Mutating a minibinder against adenylate kinase from Nocardia farcinica

Target sequence: MRVVLLGPPGAGKGTQAVLLSEKLGVPHISTGDLFRANISQQTPLGREAQKYMDAGDLVPSDVTNRMVEARVNEPDAANGFVLDGYPRTVDQADALEKILGDMNSKLDAVLCFVVPEDTVVERMLARGRNDDTEDVIRNRMRVYREETEPLLDHYDGLVVTVDGVGEVDEVNERALRALGR

Starting binder sequence: MSERERLEERYRRAAERFLRDLSILTLLDLAEATLAYGGGDKEEAERILMREFAELIDTNPRFADFLRRLGILGDPEKIKRLIQNLVEIFYGDR

Computed backbone of the complex, before any changes:
């Protein structure tokens, strides 16, 4: 089972990624973990990424794409994965399709966690941050939707929406059902 | 302990580890913790780290030496770019 997760800030996507990876018996792959592993192990890609960061330059998507390629080709990912935080752009989605195609594989689903904007606002305000206002949070949600819409269009036919409202276990059960499990 | 208190404690511990080791790996951990503490908001995480770095440049000679070894001490645009890169790595992971 090869799954990509999408969801707005405050949706609990990271918690669900861990639970799904455990229930599906596949690795949870996140961009943060990829960078940390490659840098700590001093792989060629880790050294390349660190060079860009040390110089105050952006790390090119090609570096990130190659880290993903290496990771999904490892033996523990042979039966699938849960990808969290990648892809973020259509170019990265195209790269992922090519990476999986070279392995004679494809994505099985793109899980999109949906939470009503009012619920996200309530959750983020309840965290007690003084700098957040309702208008700021709603603007962040608008930006999230604008950034995510091209990915949803790209993955038309693979996207499965999951109601993200409820207890962690309830949301996890919905996500598993959406995947046929 | 409240979720805000847990996130703040995670941030503090990550900052302590970074200031002890002064390494890119502990800086990555600090960026991740800062993003979580900022509610997953990229701009808020960037503001928090910018304030922390500005204070540390003036108050922590070992931190200033860390930025000097990177070649970015005294270059606010490169410091800002470093912070942006760090936060961007984790921004989609929430």
């Amino acid at each position: 089972m090869r799954v990509v997760l999408l969801g707005p800030p405050g949706a609990g996507k990271g918690t669900q990624a861990v639970l799904l990876s455990e229930k599906l018996g596949v690795p949870h792959i996140s961009t943060g973990d990829l960078f940390r592993a490659n840098i700590s192990q001093q792989t060629p890609l880790g050294r390349e990424a660190q060079k860009y960061m040390d110089a105050g330059d952006l790390v090119p998507s090609d570096v990130t794409n190659r880290m993903v390629e290496a990771r999904v080709n490892e033996p523990d990912a042979a039966n699938g994965f849960v990808l969290d935080g990648y892809p973020r752009t259509v170019d990265q989605a195209d790269a992922l399709e090519k990476i999986l195609g070279d392995m004679n594989s494809k994505l099985d689903a793109v899980l999109c966690f949906v939470v009503p904007e009012d619920t996200v606002v309530e959750r983020m305000l309840a965290r007690g941050r003084n700098d957040d206002t309702e208008d700021v949070i709603r603007n962040r949600m608008r930006v999230y939707r604008e950034e995510t819409e091209p990915l949803l269009d790209h993955y038309d036919g693979l996207v499965v929406t999951v109601d993200g409202v409820g207890e962690v276990d309830e949301v996890n059960e919905r996500a598993l059902r959406a995947l046929g499990r | 302990m409240s979720e805000r208190e847990r996130l703040e404690e995670r941030y503090r511990r990550a900052a302590e580890r970074f200031l002890r080791d002064l390494s890119i790996l502990t800086l990555l951990d600090l960026a991740e913790a800062t993003l979580a503490y900022g509610g997953g908001d990229k701009e808020e995480a960037e503001r928090i780290l910018m304030r922390e770095f500005a204070e540390l440049i003036d108050t922590n000679p070992r931190f200033a030496d860390f930025l000097r070894r990177l070649g970015i001490l005294g270059d606010p645009e490169k410091i800002k770019r470093l912070i942006q890169n760090l936060v961007e790595i984790f921004y989609g992971d929430r």

All structures and changes in binding described here are computed predictions, not measurements.

1. Suppose the starting binder, the first reference, receives E3D, L25H and N85Y. What happens to binding? Result: Predicted binding decreases. In the reference, binder Glu3 forms a salt bridge with target Arg127, Leu25 rests against target Arg36, Ile39 and Ser40, and Asn85 hydrogen bonds to the backbone of target Asp57. The mutant cannot be placed reliably on the target, so its contacts offer no explanation.

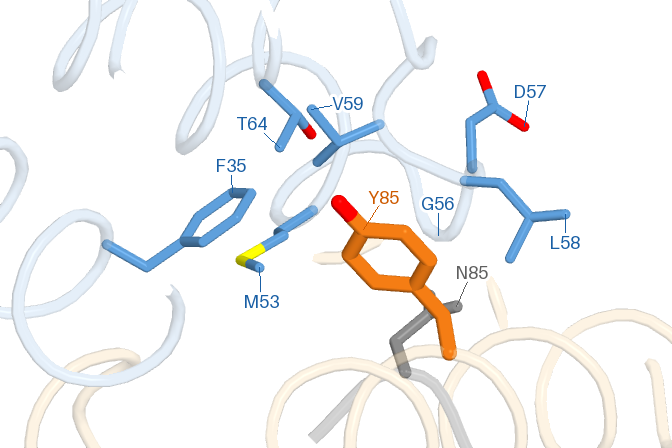
N85Y near target Met53, Asp57, Leu58 and Val59, with the old side chain gray, the new one orange and target residues blue. Throughout, dashed lines are the polar contacts of just the one model drawn; only those that persist from model to model count as bonds in the text.

2. Do E43V, E88L and Y91F leave affinity intact? Result: No, predicted affinity drops. Binder Val43 and Phe91 reach target Asp131 and Arg140 respectively, but the pose shifts and Leu88 loses the salt bridge and backbone hydrogen bond to target Arg88. Removing that arginine's charged partner is a plausible cost.

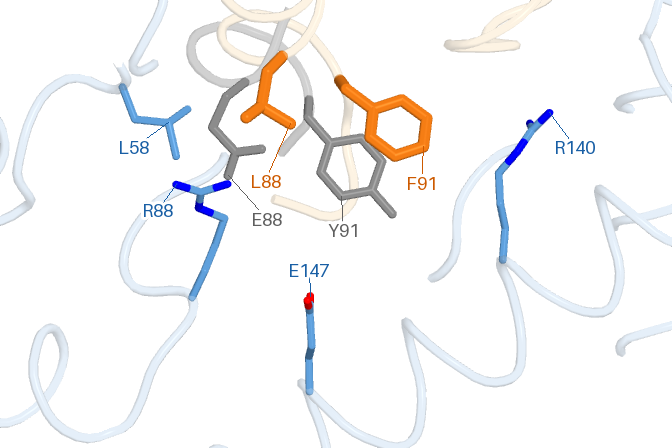
Y91F and E88L with target Leu58, Arg88, Arg140 and Glu147.

3. Do R4K and E32D raise binding? Result: They don't; predicted binding is about flat, and the reference stands. Binder position 4 trades a hydrogen bond to the backbone of target Gly128 for contact with target Arg129. Binder Asp32 keeps the salt bridge to target Arg36, suggesting that either acid serves.

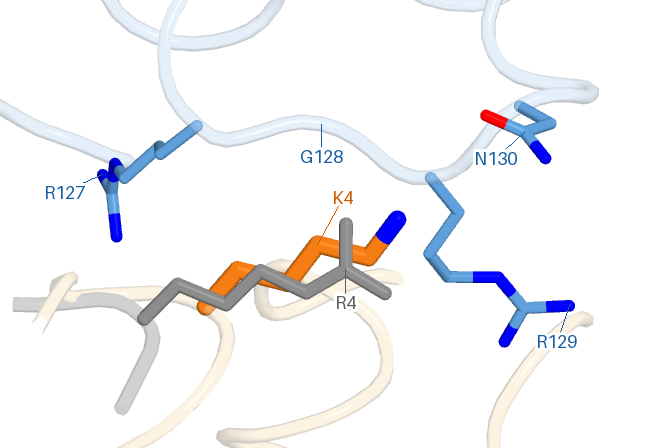
R4K beside target Arg127, Gly128, Arg129 and Asn130.

4. Is the combination of R4D, L25M and G92K enhancing, neutral or detrimental? Result: Detrimental to predicted affinity. Binder Asp4 and Lys92 gain salt bridges to target Arg129 and Glu147 respectively, and Met25 keeps leucine's neighbours. Losses elsewhere, including binder Leu82 against target Met53, may offset this, but the contacts give no clear cause.

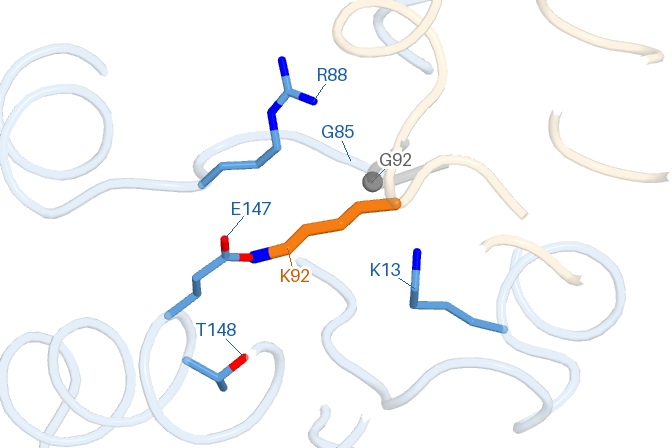
G92K with target Lys13, Arg88 and Glu147.

5. What happens to binding with L25S, G39Q and D93K? Result: Predicted binding decreases sharply, and no dependable bound structure emerges. Serine removes most of the nonpolar side chain that meets target Ile39, glutamine adds bulk near target Arg127, and lysine replaces an aspartate hydrogen bonded to target Thr31 and Gly32. Any of these could contribute.

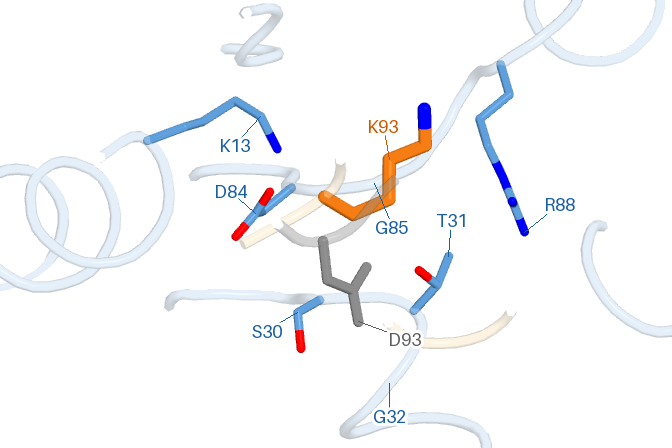
D93K with target Lys13, Thr31, Gly32 and Asp84.

6. Do R4E and I89F leave affinity unchanged? Result: No, predicted affinity increases, and this mutant becomes the reference. Binder Phe89 keeps contact with target Phe35, extends to Met53 and Val59, and adds a backbone hydrogen bond with target Gly32. Binder Glu4 leaves target Gly128 to lie against Arg127 and Arg129. Fuller hydrophobic packing and better matched charge are both possible reasons.

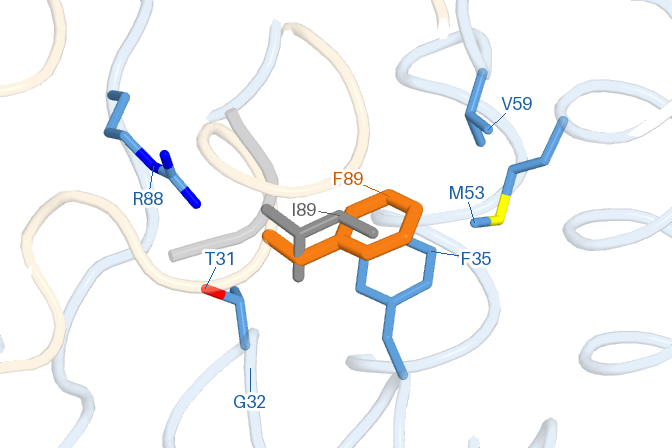
I89F among target Thr31, Gly32, Phe35, Met53 and Val59.

7. Does D93Q raise binding? Result: It doesn't; computed binding is about level, and the mutation is set aside. Binder Gln93 retains hydrogen bonds to target Thr31 and Gly32, adds backbone bonds to target Lys13 and Gly14, and removes a negative charge beside target Asp84. These apparently helpful changes bring no clear gain.

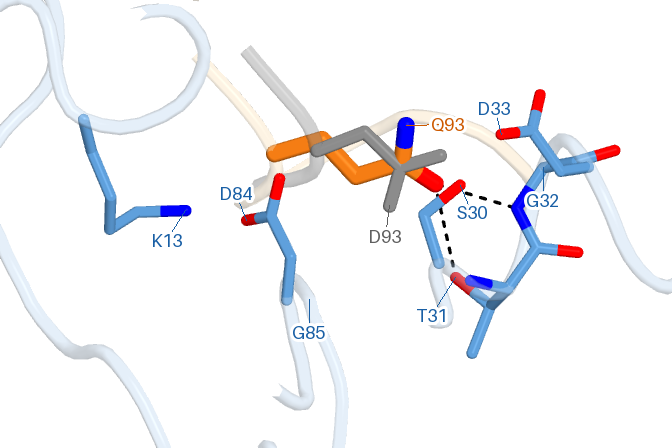
D93Q with target Lys13, Ser30, Thr31, Gly32 and Asp84.

8. Are L70R, F89I and D93Q together enhancing, neutral or detrimental? Result: Enhancing, by prediction, so the reference now carries R4E, L70R and D93Q. Where binder Leu70 only grazes target Asp54, Arg70 forms a salt bridge. Binder Gln93 again removes the like charge near target Asp84, while the restored Ile89 gives up target Met53 and Val59 but keeps Phe35. The salt bridge is an appealing explanation, though L70R is not tested alone.

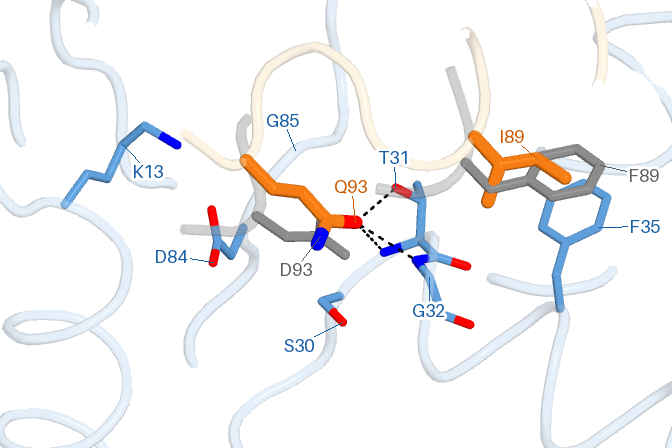
D93Q and F89I with target Thr31, Gly32, Phe35 and Asp84.

9. If G39Y, D41W and L86W are introduced, what happens to binding? Result: Modelled binding decreases. Binder Tyr39 meets target Arg127 and Arg129, Trp86 hydrogen bonds to the backbone of target Met53, and Trp41 spreads over target Pro9, Met124, Arg140 and Met141. However, the salt bridge from binder Asp41 to target Arg140 is gone. Added aromatic surface may be a poor substitute for charge pairing here.

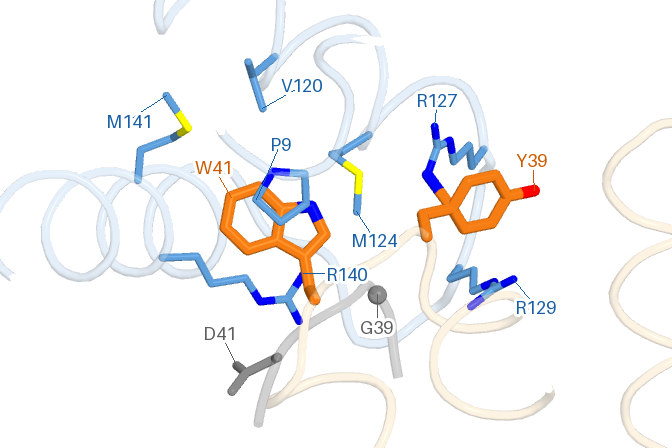
D41W and G39Y with target Pro9, Met124, Arg127, Arg129 and Arg140.

10. Does affinity stay intact with G39E, R70H and I72L? Result: No, predicted affinity drops steeply. Binder Glu39 gains a salt bridge to target Arg127, but His70 replaces the salt bridge to target Asp54 with a hydrogen bond, and Leu72 loses a faint contact nearby. Binder Lys78 and Arg81 also stop packing against target Gly56. A looser hold on this patch, or the loss of a flexible loop glycine, could be responsible.

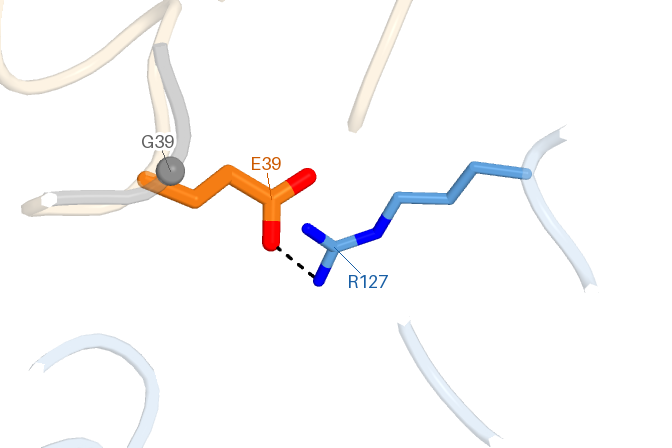
G39E beside target Arg127, with the old binder laid onto the new pose.

11. Do E88L and Y91F raise binding? Result: They don't; they lower predicted binding. Binder Leu88 still touches target Arg88 but cannot form glutamate's salt bridge. Binder Phe91, lacking the tyrosine hydroxyl, loses the hydrogen bond to target Glu147, and its backbone bond to target Arg88 also goes. As in mutant 2, this charged patch appears to prefer polar partners.

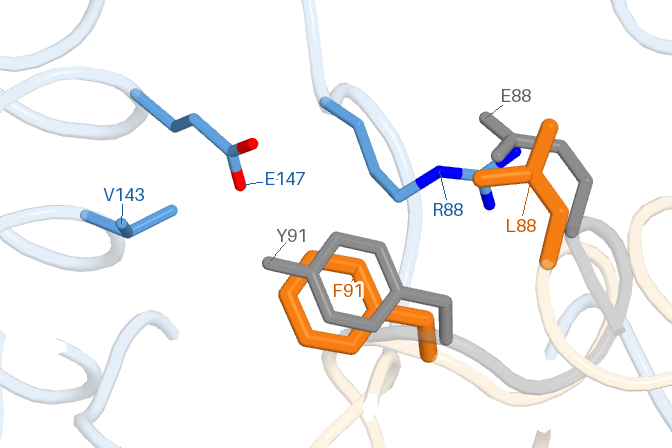
Y91F and E88L with target Arg88, Val143 and Glu147.

12. Is L25W with E88D enhancing, neutral or detrimental? Result: Strongly detrimental to predicted affinity. Binder Asp88 preserves the salt bridge to target Arg88, whereas Trp25 loses leucine's packing against target Ile39 and only brushes Ser40. A poor fit of the large ring seems likely, although the shorter acid may also cost something.

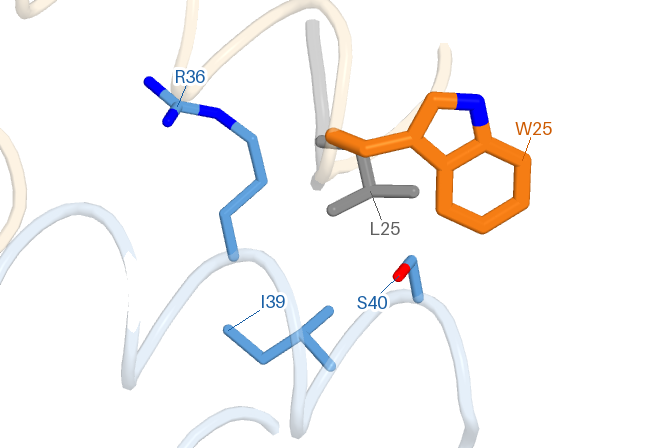
L25W beside target Arg36, Ile39 and Ser40.

13. What happens to binding when L28M is introduced? Result: Predicted binding increases, making this mutant the reference. Binder Leu28 lies against target Arg36, and Met28 keeps that contact while also reaching target Phe35. The gain belongs to this mutation, probably because a longer, flexible, unbranched side chain can settle against the aromatic ring.

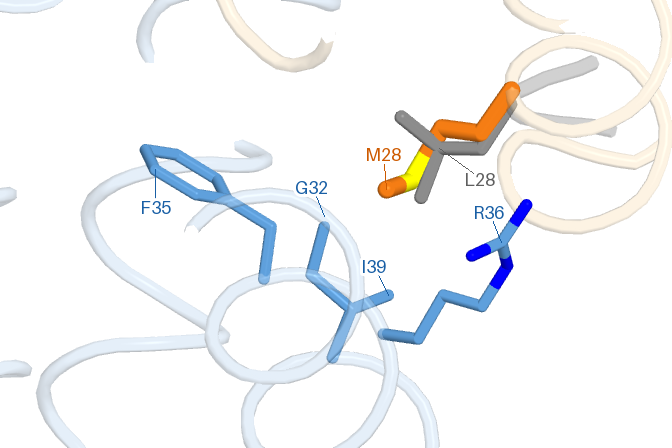
L28M with target Gly32, Phe35, Arg36 and Ile39.

14. Do E4R, R81K and Y91K leave affinity intact? Result: No, computed affinity drops. Binder Arg4 exchanges a salt bridge with target Arg127 for hydrogen bonds to target Gly128 and Asn130. Binder Lys81 loses the hydrogen bond to the backbone of target Gly56. Binder Lys91 forms a salt bridge to target Glu147 in place of tyrosine's hydrogen bond and packing. This mutant alone cannot separate the effects.

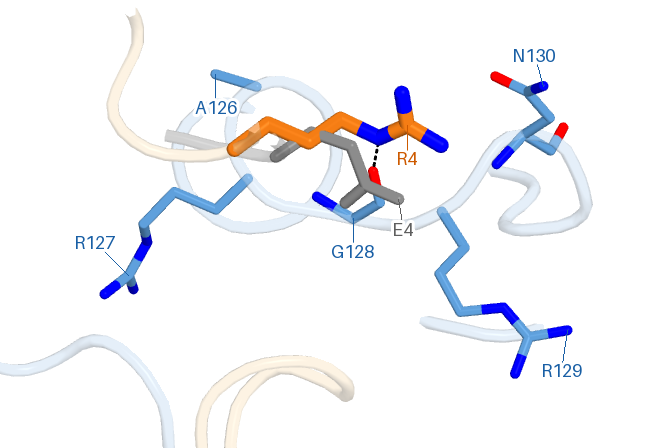
E4R with target Arg127, Gly128, Arg129 and Asn130.

15. Does E4R alone raise binding? Result: It doesn't; predicted binding is essentially flat, and Glu4 stays in the binder. Its replacement loses the salt bridge to target Arg127 but lies against target Gly128 and Arg129. Tolerance of a charge reversal suggests that this position contributes little in the current reference.

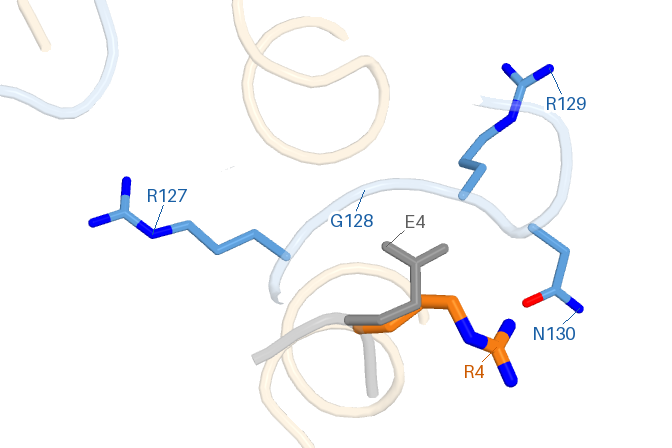
E4R beside the target segment from Arg127 to Asn130.

16. Is E4R with R81K enhancing, neutral or detrimental? Result: Roughly neutral in the prediction, so the reference is unchanged. Binder Arg4 sits by the like-charged target Arg129, and Lys81 still contacts target Gly56 and Leu58 without arginine's hydrogen bond. Mutant 14 differs only by Y91K, which ties its decline to that mutation. Tyrosine's ring and hydroxyl apparently suit target Glu147 better than a lysine does.

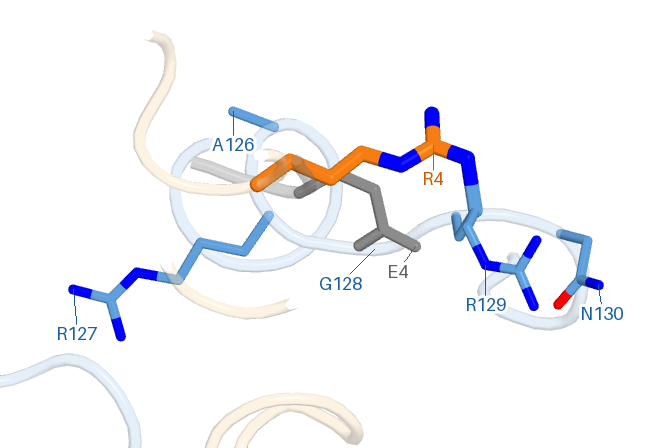
E4R beside the target segment from Ala126 to Asn130.

17. Suppose E44T and Q93D are introduced. What happens to binding? Result: Predicted binding decreases. Binder Thr44 loses glutamate's salt bridge to target Arg129. Binder Asp93 keeps the hydrogen bonds to target Thr31 and Gly32 but returns a negative charge beside target Asp84. The neutral exchange at position 93 in mutant 7 hints that E44T matters more, though that background is different.

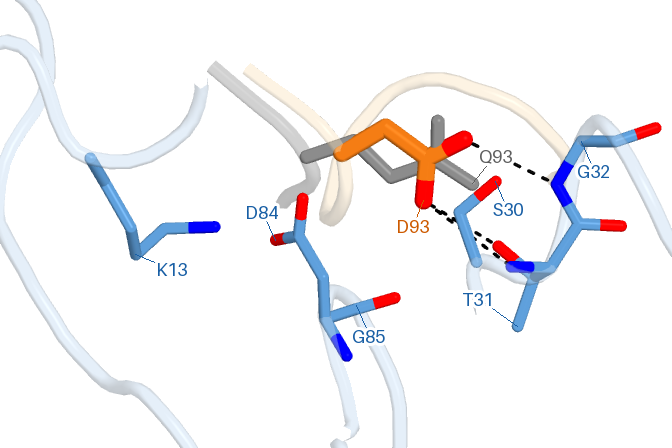
Q93D with target Lys13, Thr31, Gly32 and Asp84.

18. Does G38A leave affinity intact? Result: Yes, predicted affinity is about the same, and the reference keeps glycine. Binder Ala38 loses the backbone hydrogen bond to target Arg140, while binder Glu44 gains a salbridge to that arginine, which may compensate.

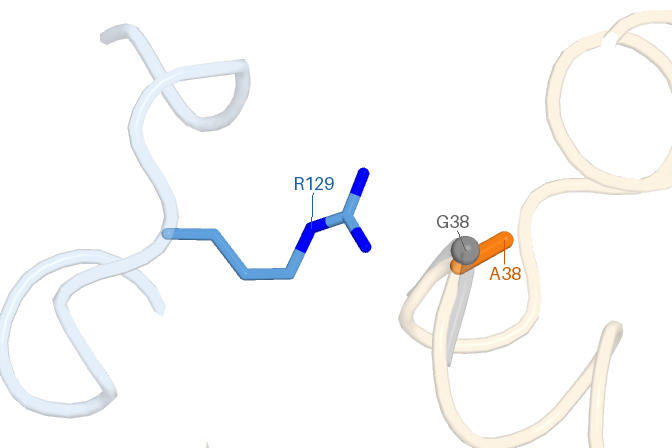
G38A beside target Arg129.

19. Do R81S and Y91H raise binding? Result: They don't; they lower predicted binding slightly. Binder Ser81 still hydrogen bonds to target Gly56 but no longer reaches Leu58. Binder His91 keeps its backbone bond to target Arg88 but loses contact with target Glu147. Partial retention of each interaction may explain why the cost is small.

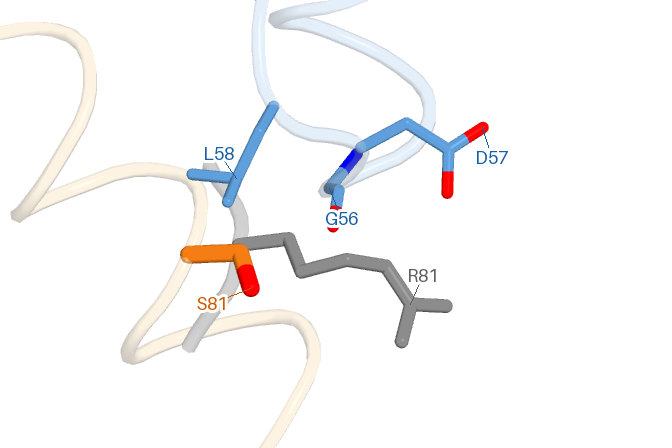
R81S with target Gly56, Asp57 and Leu58.

The best design overall is mutant 13, which carries R4E, L28M, L70R and D93Q. Its interface is modelled with confidence, and it is predicted to bind far better than the starting binder.

Final binder sequence: MSEEERLEERYRRAAERFLRDLSILTLMDLAEATLAYGGGDKEEAERILMREFAELIDTNPRFADFLRRRGILGDPEKIKRLIQNLVEIFYGQR

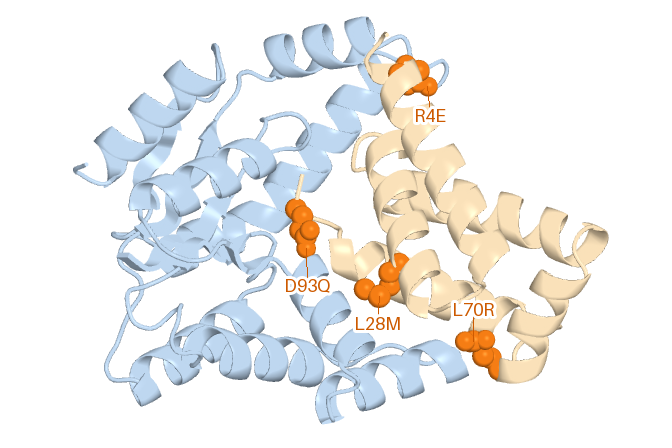
The whole final complex, with the target pale blue, the binder pale orange and side chains that differ from the start as orange spheres.

The predictions favor moderately sized nonpolar side chains against the target helix bearing Phe35, Arg36 and Ile39. Methionine at binder position 28 is the only gain isolated to one mutation, and it lies there alongside binder Leu25, Phe90 and Ile89, where phenylalanine also appears acceptable. Every mutant replacing Leu25 fares worse, although each carries other mutations.

Around this patch, the predictions favor complementary charges: acids at binder positions 29 and 32 for target Arg36, at 41 for target Arg140, at 44 for target Arg129 and at 88 for target Arg88, with arginine at 70 for target Asp54. Near the binder's C-terminus, they favor Tyr91 against target Glu147 and a polar residue at 93, such as glutamine, for target Thr31 and Gly32. Binder position 4 accepts either charge, 81 accepts lysine and 38 accepts alanine.

The predictions argue against lysine at binder position 91. More tentatively, since the evidence comes from combined mutations, they also argue against removing the binder's acids at 41, 44 and 88, or replacing its Leu25 or loop Gly39.